# A nanobody against a Streptomyces SH3b domain

How does a binder grip a surface made mostly of loops, where aromatic rings lie among charged side chains and exposed backbone groups? It has to cover the rings while leaving the polar groups with partners or with access to water. This is the problem posed by a site on the SH3b domain-containing protein of Streptomyces termitum, approached here with a nanobody (VHH). The structures and the changes in binding are all computed, with none measured in the lab.

Target sequence: MAVKYYPVAPGYRLNVRSGPGTHYPVVRVLAEGATVPVHCQKPGEWVTGPYGTSCVWDSIGAGQYVSDSYVRTGSDGYVAPRCA

Starting nanobody: QVKLEESGGGSVQTGGSLRLTCAASGRTSDILIVGWFRQAPGKEREFVSGIIWSGGSTGYADSVKGRFTISRDNAKNTVDLQMNSLKPEDTAIYYCAAELRDYRGSVESRFQYWGQGTQVTVSS

Here is the predicted structure of the unmutated complex.
Amino acid sequence: MAVKYYPVAPGYRLNVRSGPGTHYPVVRVLAEGATVPVHCQKPGEWVTGPYGTSCVWDSIGAGQYVSDSYVRTGSDGYVAPRCA
Amino acid sequence: QVKLEESGGGSVQTGGSLRLTCAASGRTSDILIVGWFRQAPGKEREFVSGIIWSGGSTGYADSVKGRFTISRDNAKNTVDLQMNSLKPEDTAIYYCAAELRDYRGSVESRFQYWGQGTQVTVSS
């Protein structure tokens, strides 16, 4: 029901992309200390971040994706439904 | 409905190379991602490398970048892991695993199918 919020890794600003990869345009940048609503998750480009290497991308709003490798979910699996 | 079988494990000395192969059979058209994982004695299983089945996009754990290369052979339905410059720290059982396109499993687990594992031992 309610969307869970997760923190971005401490000390990082995080690009929000229009799709699940770094070749998609950056649509905004999250400041250090941000938390994000993880609506759904889907595979995309592999990215290495502070929480490891992952191809999982988090949808945080319409047309807004961040790499899960920068989001502290506490899980190596999905923490939200897979995006349609 | 997907079966995965690893091969290519063995013993080598530090600095040596091994090539692991993950052979997929059954409904391989359902595969979205293949990953290699490893588990050393007394440690938790860790991600090593992954490849998106259709697009060939690859990822590597920091500990193996520049030394390991993952690749796919479309004709053979295999995914290989070329392991160069091996270190004693690479000693582990290596598993391949698959995530399917039509993921209907638990939210807690992405990879539904796992191989039996192949031992890699790197001596000093």
């Amino acid at each position: 029901m309610a969307v869970k919020y997760y923190p971005v890794a401490p000390g990082y600003r995080l690009n929000v992309r229009s799709g699940p990869g770094t070749h998609y345009p950056v649509v905004r940048v999250l400041a250090e200390g941000a938390t994000v609503p993880v609506h759904c998750q889907k595979p995309g480009e592999w990215v290495t971040g502070p929480y490891g290497t992952s191809c999982v991308w988090d949808s945080i709003g319409a047309g807004q994706y961040v790499s899960d490798s920068y989001v502290r979910t506490g899980s190596d699996g999905y923490v939200a439904p897979r995006c349609a | 409905q997907v079966k995965l079988e690893e091969s290519g494990g063995g013993s080598v000395q530090t600095g040596g190379s091994l090539r692991l192969t993950c052979a997929a059979s059954g409904r391989t058209s359902d595969i979205l991602i293949v990953g290699w994982f490893r588990q050393a004695p007394g440690k938790e299983r860790e991600f090593v490398s992954g490849i998106i089945w259709s697009g060939g996009s690859t990822g590597y754990a920091d500990s193996v970048k520049g030394r390991f290369t993952i690749s796919r052979d479309n004709a053979k339905n295999t995914v290989d892991l070329q392991m160069n410059s091996l270190k004693p720290e690479d000693t582990a059982i290596y598993y391949c695993a698959a995530e399917l396109r039509d993921y209907r499993g638990s939210v807690e687990s992405r990879f539904q199918y796992w191989g039996q594992g192949t031992q890699v031992t790197v001596s000093s």

Residues are numbered sequentially along each chain, not by an antibody scheme. At the start, the binder's CDR1 loop lies against target P43, W46 and C55, while its CDR2 loop and framework meet target W46, T48 and T53. Its CDR3 loop gathers around target Y78 and R82. Each step mutates the binder and is compared with the baseline, the best design so far.

## CDR3 at target Y78 and R82

Step 1. What happens when Y103F takes the hydroxyl off a CDR3 tyrosine?

Result: Predicted affinity is about the same, and the starting design remains the baseline. Phenylalanine rests against target Y78 and R82 just as tyrosine does, which suggests that the hydroxyl adds little. Elsewhere, binder I33 loses its contact with target W46, at no evident cost.

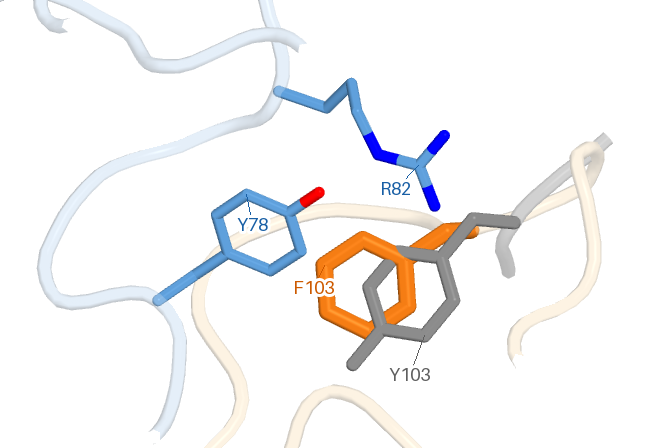
Y103F beside target Y78 and R82, with the old side chain in gray, the new one in orange and the target's residues in blue. Here and below, any dashes link polar atoms that lie close in one sampled model; only those that persist from model to model count as bonds in the text.

## CDR2 around target W46, and the CDR3 patch

Step 2. How does the design respond to G59A, which adds a methyl group in CDR2?

Result: Predicted affinity decreases sharply, so glycine stays. Binder G59 only grazes target W46 and T53, yet the alanine variant cannot be placed reliably on the target. There may be no room for a side chain here, or the backbone may need glycine's flexibility.

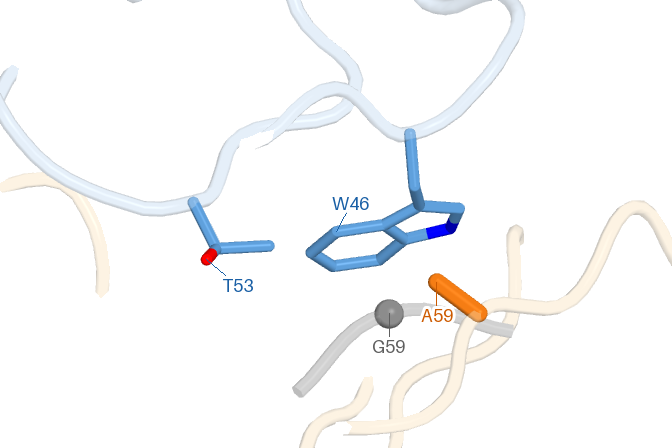
G59A with target W46 and T53.

Step 3. What comes of pairing I52P with G59E, both in CDR2?

Result: The pair brings a large decrease in predicted affinity and is dropped. In the baseline, binder I52 lightly brushes target G44 and W46, and binder G59 sits by target W46 and T53. The variant has no dependable bound arrangement. Step 2 suggests that losing the glycine could be enough, so the effect of the proline is unknown.

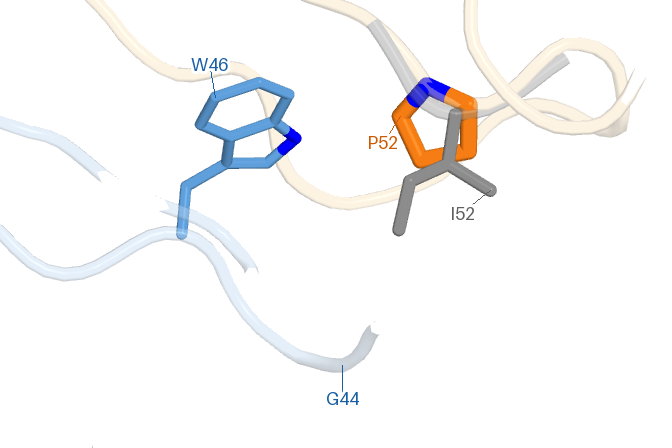
I52P, laid onto the earlier design's pose, with target G44 and W46.

Step 4. What do I52L in CDR2 and V107F in CDR3 do together?

Result: Predicted affinity increases, and both mutations enter the baseline. Binder L52, like the isoleucine before it, only skims target G44 and W46. Binder F107 keeps valine's backbone-to-backbone hydrogen bond with target Y78, but its packing moves from target Y78 and V79 to A80 and P81. Alanine and proline offer the kind of nonpolar surface that suits an aromatic ring.

Binder S57 also adjusts. It now leans on target E45, and it trades a hydrogen bond from its own backbone to target W46 for one from its side chain to that residue's backbone. Neither mutation is tested alone, so the gain belongs to the pair.

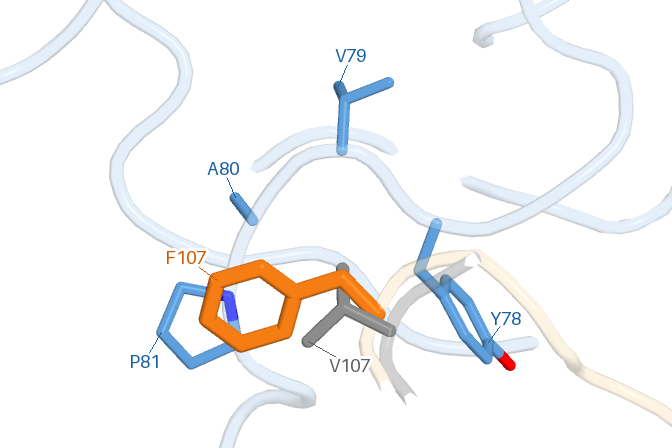
V107F with target Y78, V79, A80 and P81.

Step 5. What is the effect of G50D, which puts an acid into CDR2?

Result: There is a steep decrease in predicted affinity, and the baseline is unchanged. Binder G50 makes marginal contact with target W46, and with aspartate no convincing complex emerges. A carboxylate is costly to bury beside an indole ring, though added bulk alone could be the trouble.

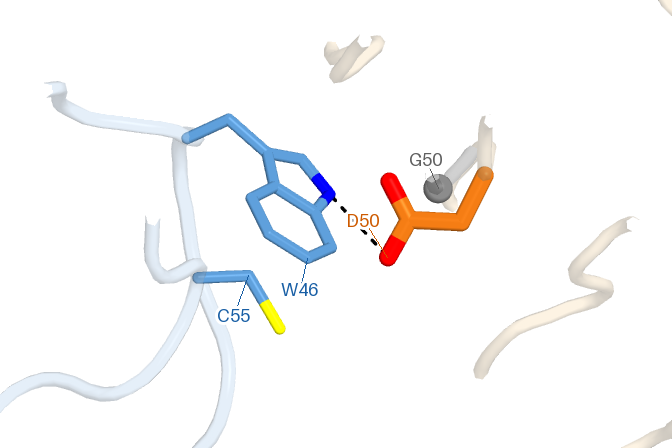
G50D with target W46 and C55.

Step 6. What if Y103G removes that CDR3 side chain altogether?

Result: Predicted affinity decreases, so tyrosine is kept. Its ring lies against target Y78 and R82, whereas glycine hardly reaches R82. Since phenylalanine serves about as well as tyrosine, the loss probably reflects the missing carbon surface, perhaps along with a floppier loop.

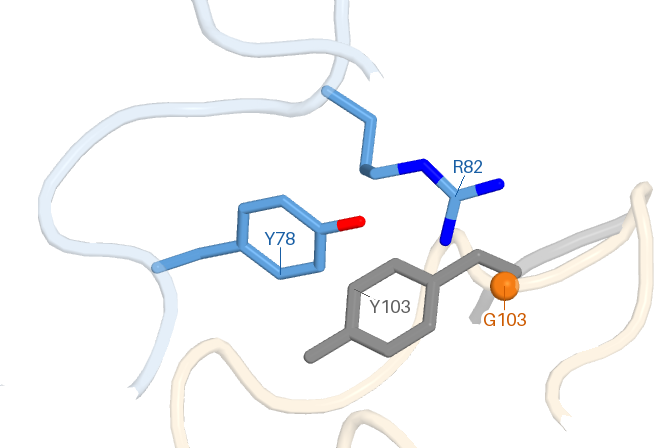
Y103G with target Y78 and R82.

Step 7. How does the binder fare with G59T in CDR2 and E99V in CDR3?

Result: Predicted affinity decreases greatly, and neither mutation is kept. In the baseline, binder E99 packs against target Y78, hydrogen-bonds to it and forms a salt bridge with target R82. Valine can make neither polar interaction, and the variant has no trustworthy placement. However, it also loses binder G59, whose replacement alone is damaging in step 2, so the cost of E99V cannot be separated out.

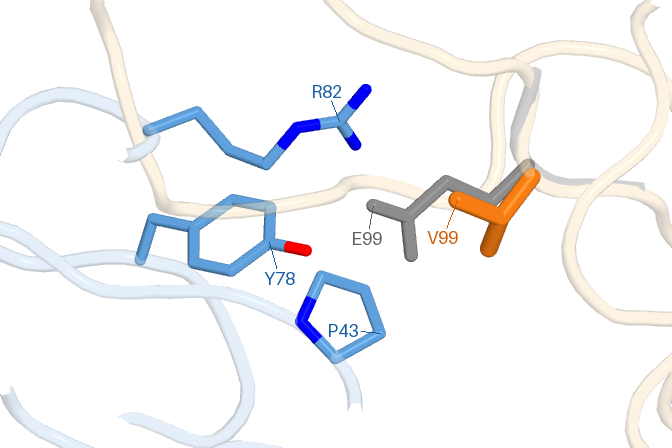
E99V, laid onto the earlier design's pose, with target P43, Y78 and R82.

Step 8. What follows from S57E in CDR2?

Result: A large decrease in predicted affinity leaves serine in place. Serine nestles against target E45 and hydrogen-bonds to the backbone of target W46. Glutamate does neither, bonding to W46 through its own backbone instead, and binder F107 loses its backbone hydrogen bond with target Y78. The longer side chain may disturb how the whole binder sits, and repulsion from target E45 could add to this.

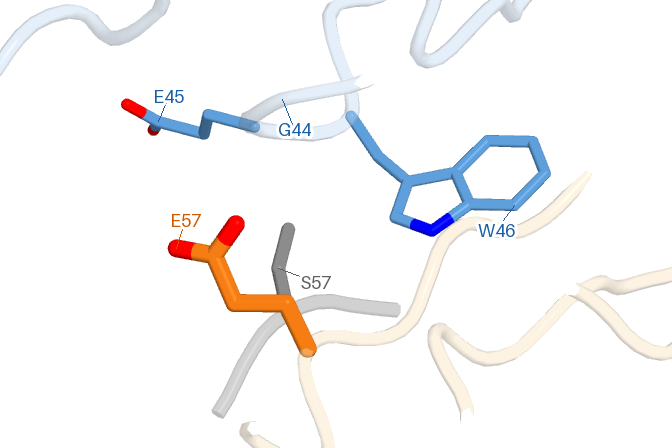
S57E with target G44, E45 and W46.

Step 9. What do the neighbouring CDR2 mutations G50A and I51L do?

Result: Together they decrease predicted affinity severely, and both are discarded. The two original residues have only glancing contact with target W46, and the variant settles into no credible complex. Read with step 5, this hints that binder position 50 has no space even for a methyl group, although I51L may contribute.

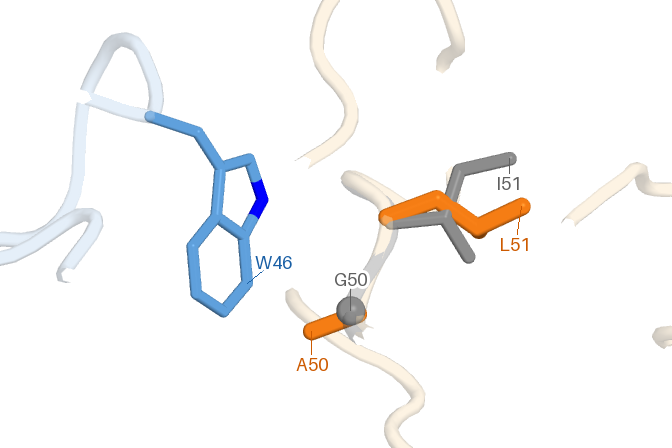
G50A and I51L, laid onto the earlier design's pose, with target W46.

## CDR1 and CDR2 along target P43 to W46

Step 10. What happens with L32P in CDR1 plus S57T in CDR2?

Result: Predicted affinity decreases steeply, and the baseline stands. Binder L32 normally rests on target P43, while binder S57 engages target E45 and W46. The variant's position on the target is too uncertain for its contacts to be read. Threonine keeps a hydroxyl but adds a branch, and proline restricts the backbone, so either or both could be responsible.

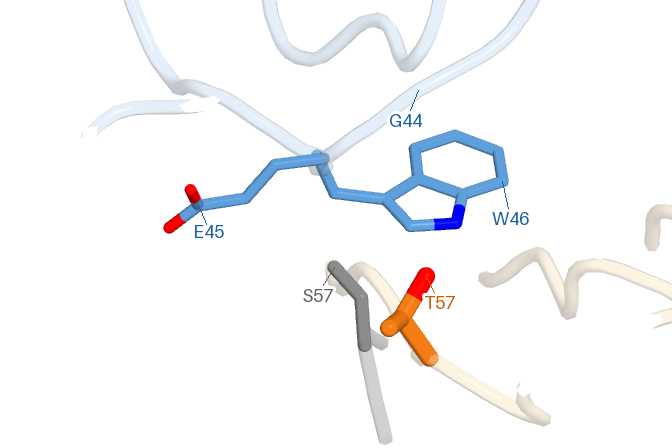
S57T with target G44, E45 and W46.

Step 11. How does I33V, which shortens a CDR1 side chain by one carbon, affect the design?

Result: Predicted affinity increases, and V33 joins L52 and F107 in the baseline. Just before this mutation, binder I33 packs against target P43 and C55. Valine holds both contacts and adds target W46, while binder L52 now closes onto target W46 and C55. The smaller side chain seems to let CDR1 and CDR2 fit more snugly around this nonpolar patch.

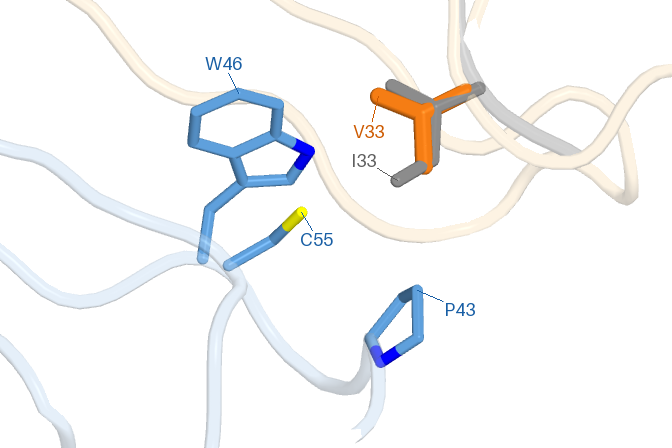
I33V with target P43, W46 and C55.

## Around target R82 and W46

Step 12. What does Y103L do by replacing a CDR3 ring with an aliphatic side chain?

Result: Predicted affinity holds roughly steady, and the baseline keeps tyrosine. Leucine gives up the contact with target Y78 but still lies along target R82. Taken with the phenylalanine and glycine variants, this suggests that what counts is enough side chain to cover the arginine, aromatic or not.

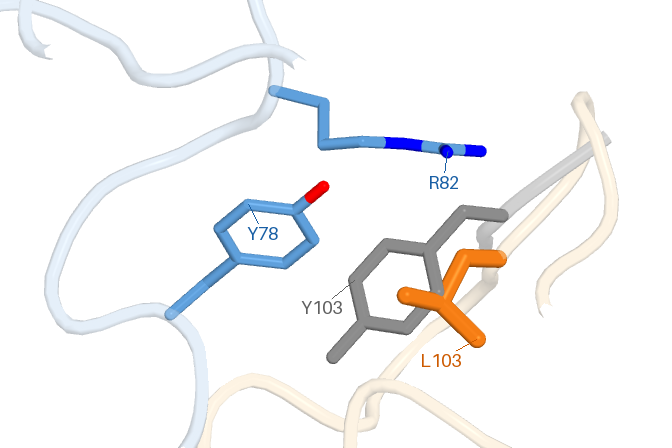
Y103L with target Y78 and R82.

Step 13. What is the outcome of T58K in CDR2 combined with R101Y in CDR3?

Result: Predicted affinity decreases, and the pair is set aside. Binder position 58 remains at the fringe of target W46, and binder Y101 keeps the backbone hydrogen bond to target R82, so the local contacts do not explain the decrease. Binder L52 does lose its packing against target W46, which may matter, but this cannot be traced to one mutation.

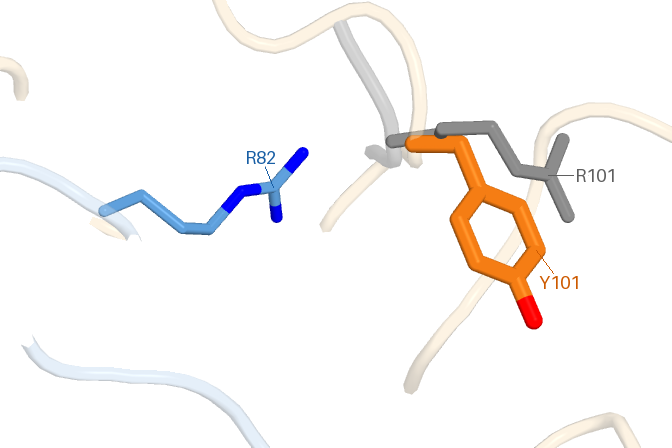
R101Y with target R82.

Step 14. How does G50D behave now that the baseline carries V33?

Result: Once more predicted affinity decreases sharply, and glycine is retained. The slight contact between binder G50 and target W46 again gives way to a complex that cannot be modelled with confidence. The repacking around the tryptophan apparently does nothing to accommodate aspartate.

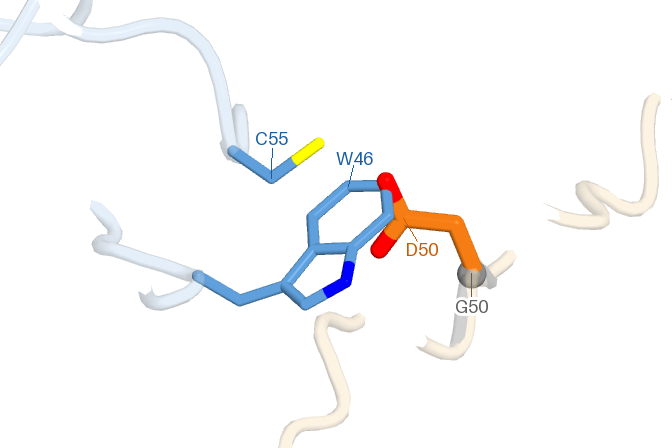
G50D, laid onto the earlier design's pose, with target W46 and C55.

## Beside target P43 and E45

Step 15. What changes with L32M in CDR1?

Result: Predicted affinity is essentially unchanged, so leucine stays. In this baseline, binder L32 only brushes target P43 and R82, whereas the flexible methionine packs against P43. The closer contact brings no clear benefit, perhaps because ordering that side chain offsets it.

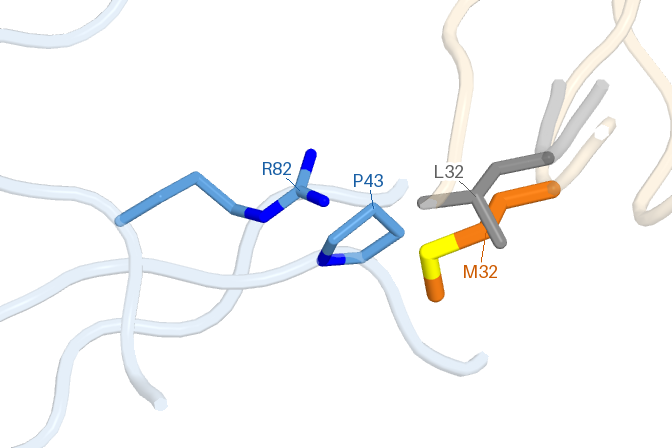
L32M with target P43 and R82.

Step 16. What happens when S57L makes this CDR2 position hydrophobic?

Result: The mutation causes a large decrease in predicted affinity and is rejected. Like glutamate, leucine loses serine's packing against target E45 and its bond to the backbone of target W46, and bonds to W46 through its own backbone. Binder V33 also parts from target P43 and C55, and binder L52 from target W46. Since charged and neutral replacements both do badly, greater size or the missing hydroxyl is a likelier common cause than charge.

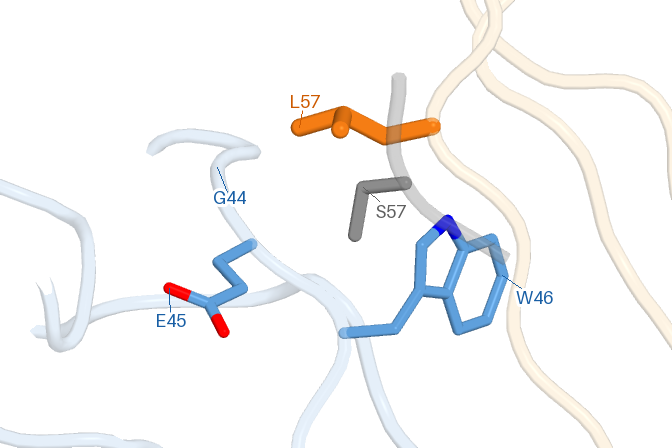
S57L with target G44, E45 and W46.

## The whole interface

The best design is the baseline set in step 11, carrying I33V, I52L and V107F. Its predicted affinity is far above that of the starting nanobody, although confidence in the modelled interface is only moderate.

Final nanobody: QVKLEESGGGSVQTGGSLRLTCAASGRTSDILVVGWFRQAPGKEREFVSGILWSGGSTGYADSVKGRFTISRDNAKNTVDLQMNSLKPEDTAIYYCAAELRDYRGSFESRFQYWGQGTQVTVSS

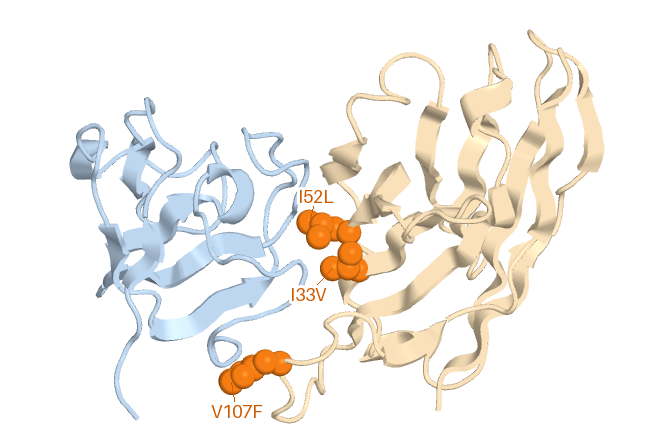
The final complex, with the target in pale blue, the binder in pale orange and the side chains that differ from the start as orange spheres.

Around target P43, W46 and C55, the predictions favor closely fitted nonpolar side chains: valine at binder position 33, with leucine at 52 alongside. The binder's framework adds F47 against target W46 and T53, and hydrogen bonds from Y60 to target T53 and from K65 to target T48, though no step tests these.

Around target Y78 and R82, the favored design pairs binder E99 with both residues and places a substantial side chain at binder position 103, where tyrosine, phenylalanine and leucine all serve. The backbones of binder L100 and R101 bond to target R82, and binder R110 rests on target V56 and Y78. Binder F107, favored jointly with L52, ends up against target Y78, A80 and P81.

Above all, the predictions favor keeping three CDR2 residues of the binder small: glycine at 50 and 59, and serine at 57, whose hydroxyl reaches the backbone of target W46. They argue against adding bulk or charge at these positions, however light the existing contact looks, and against stripping the side chain from binder position 103.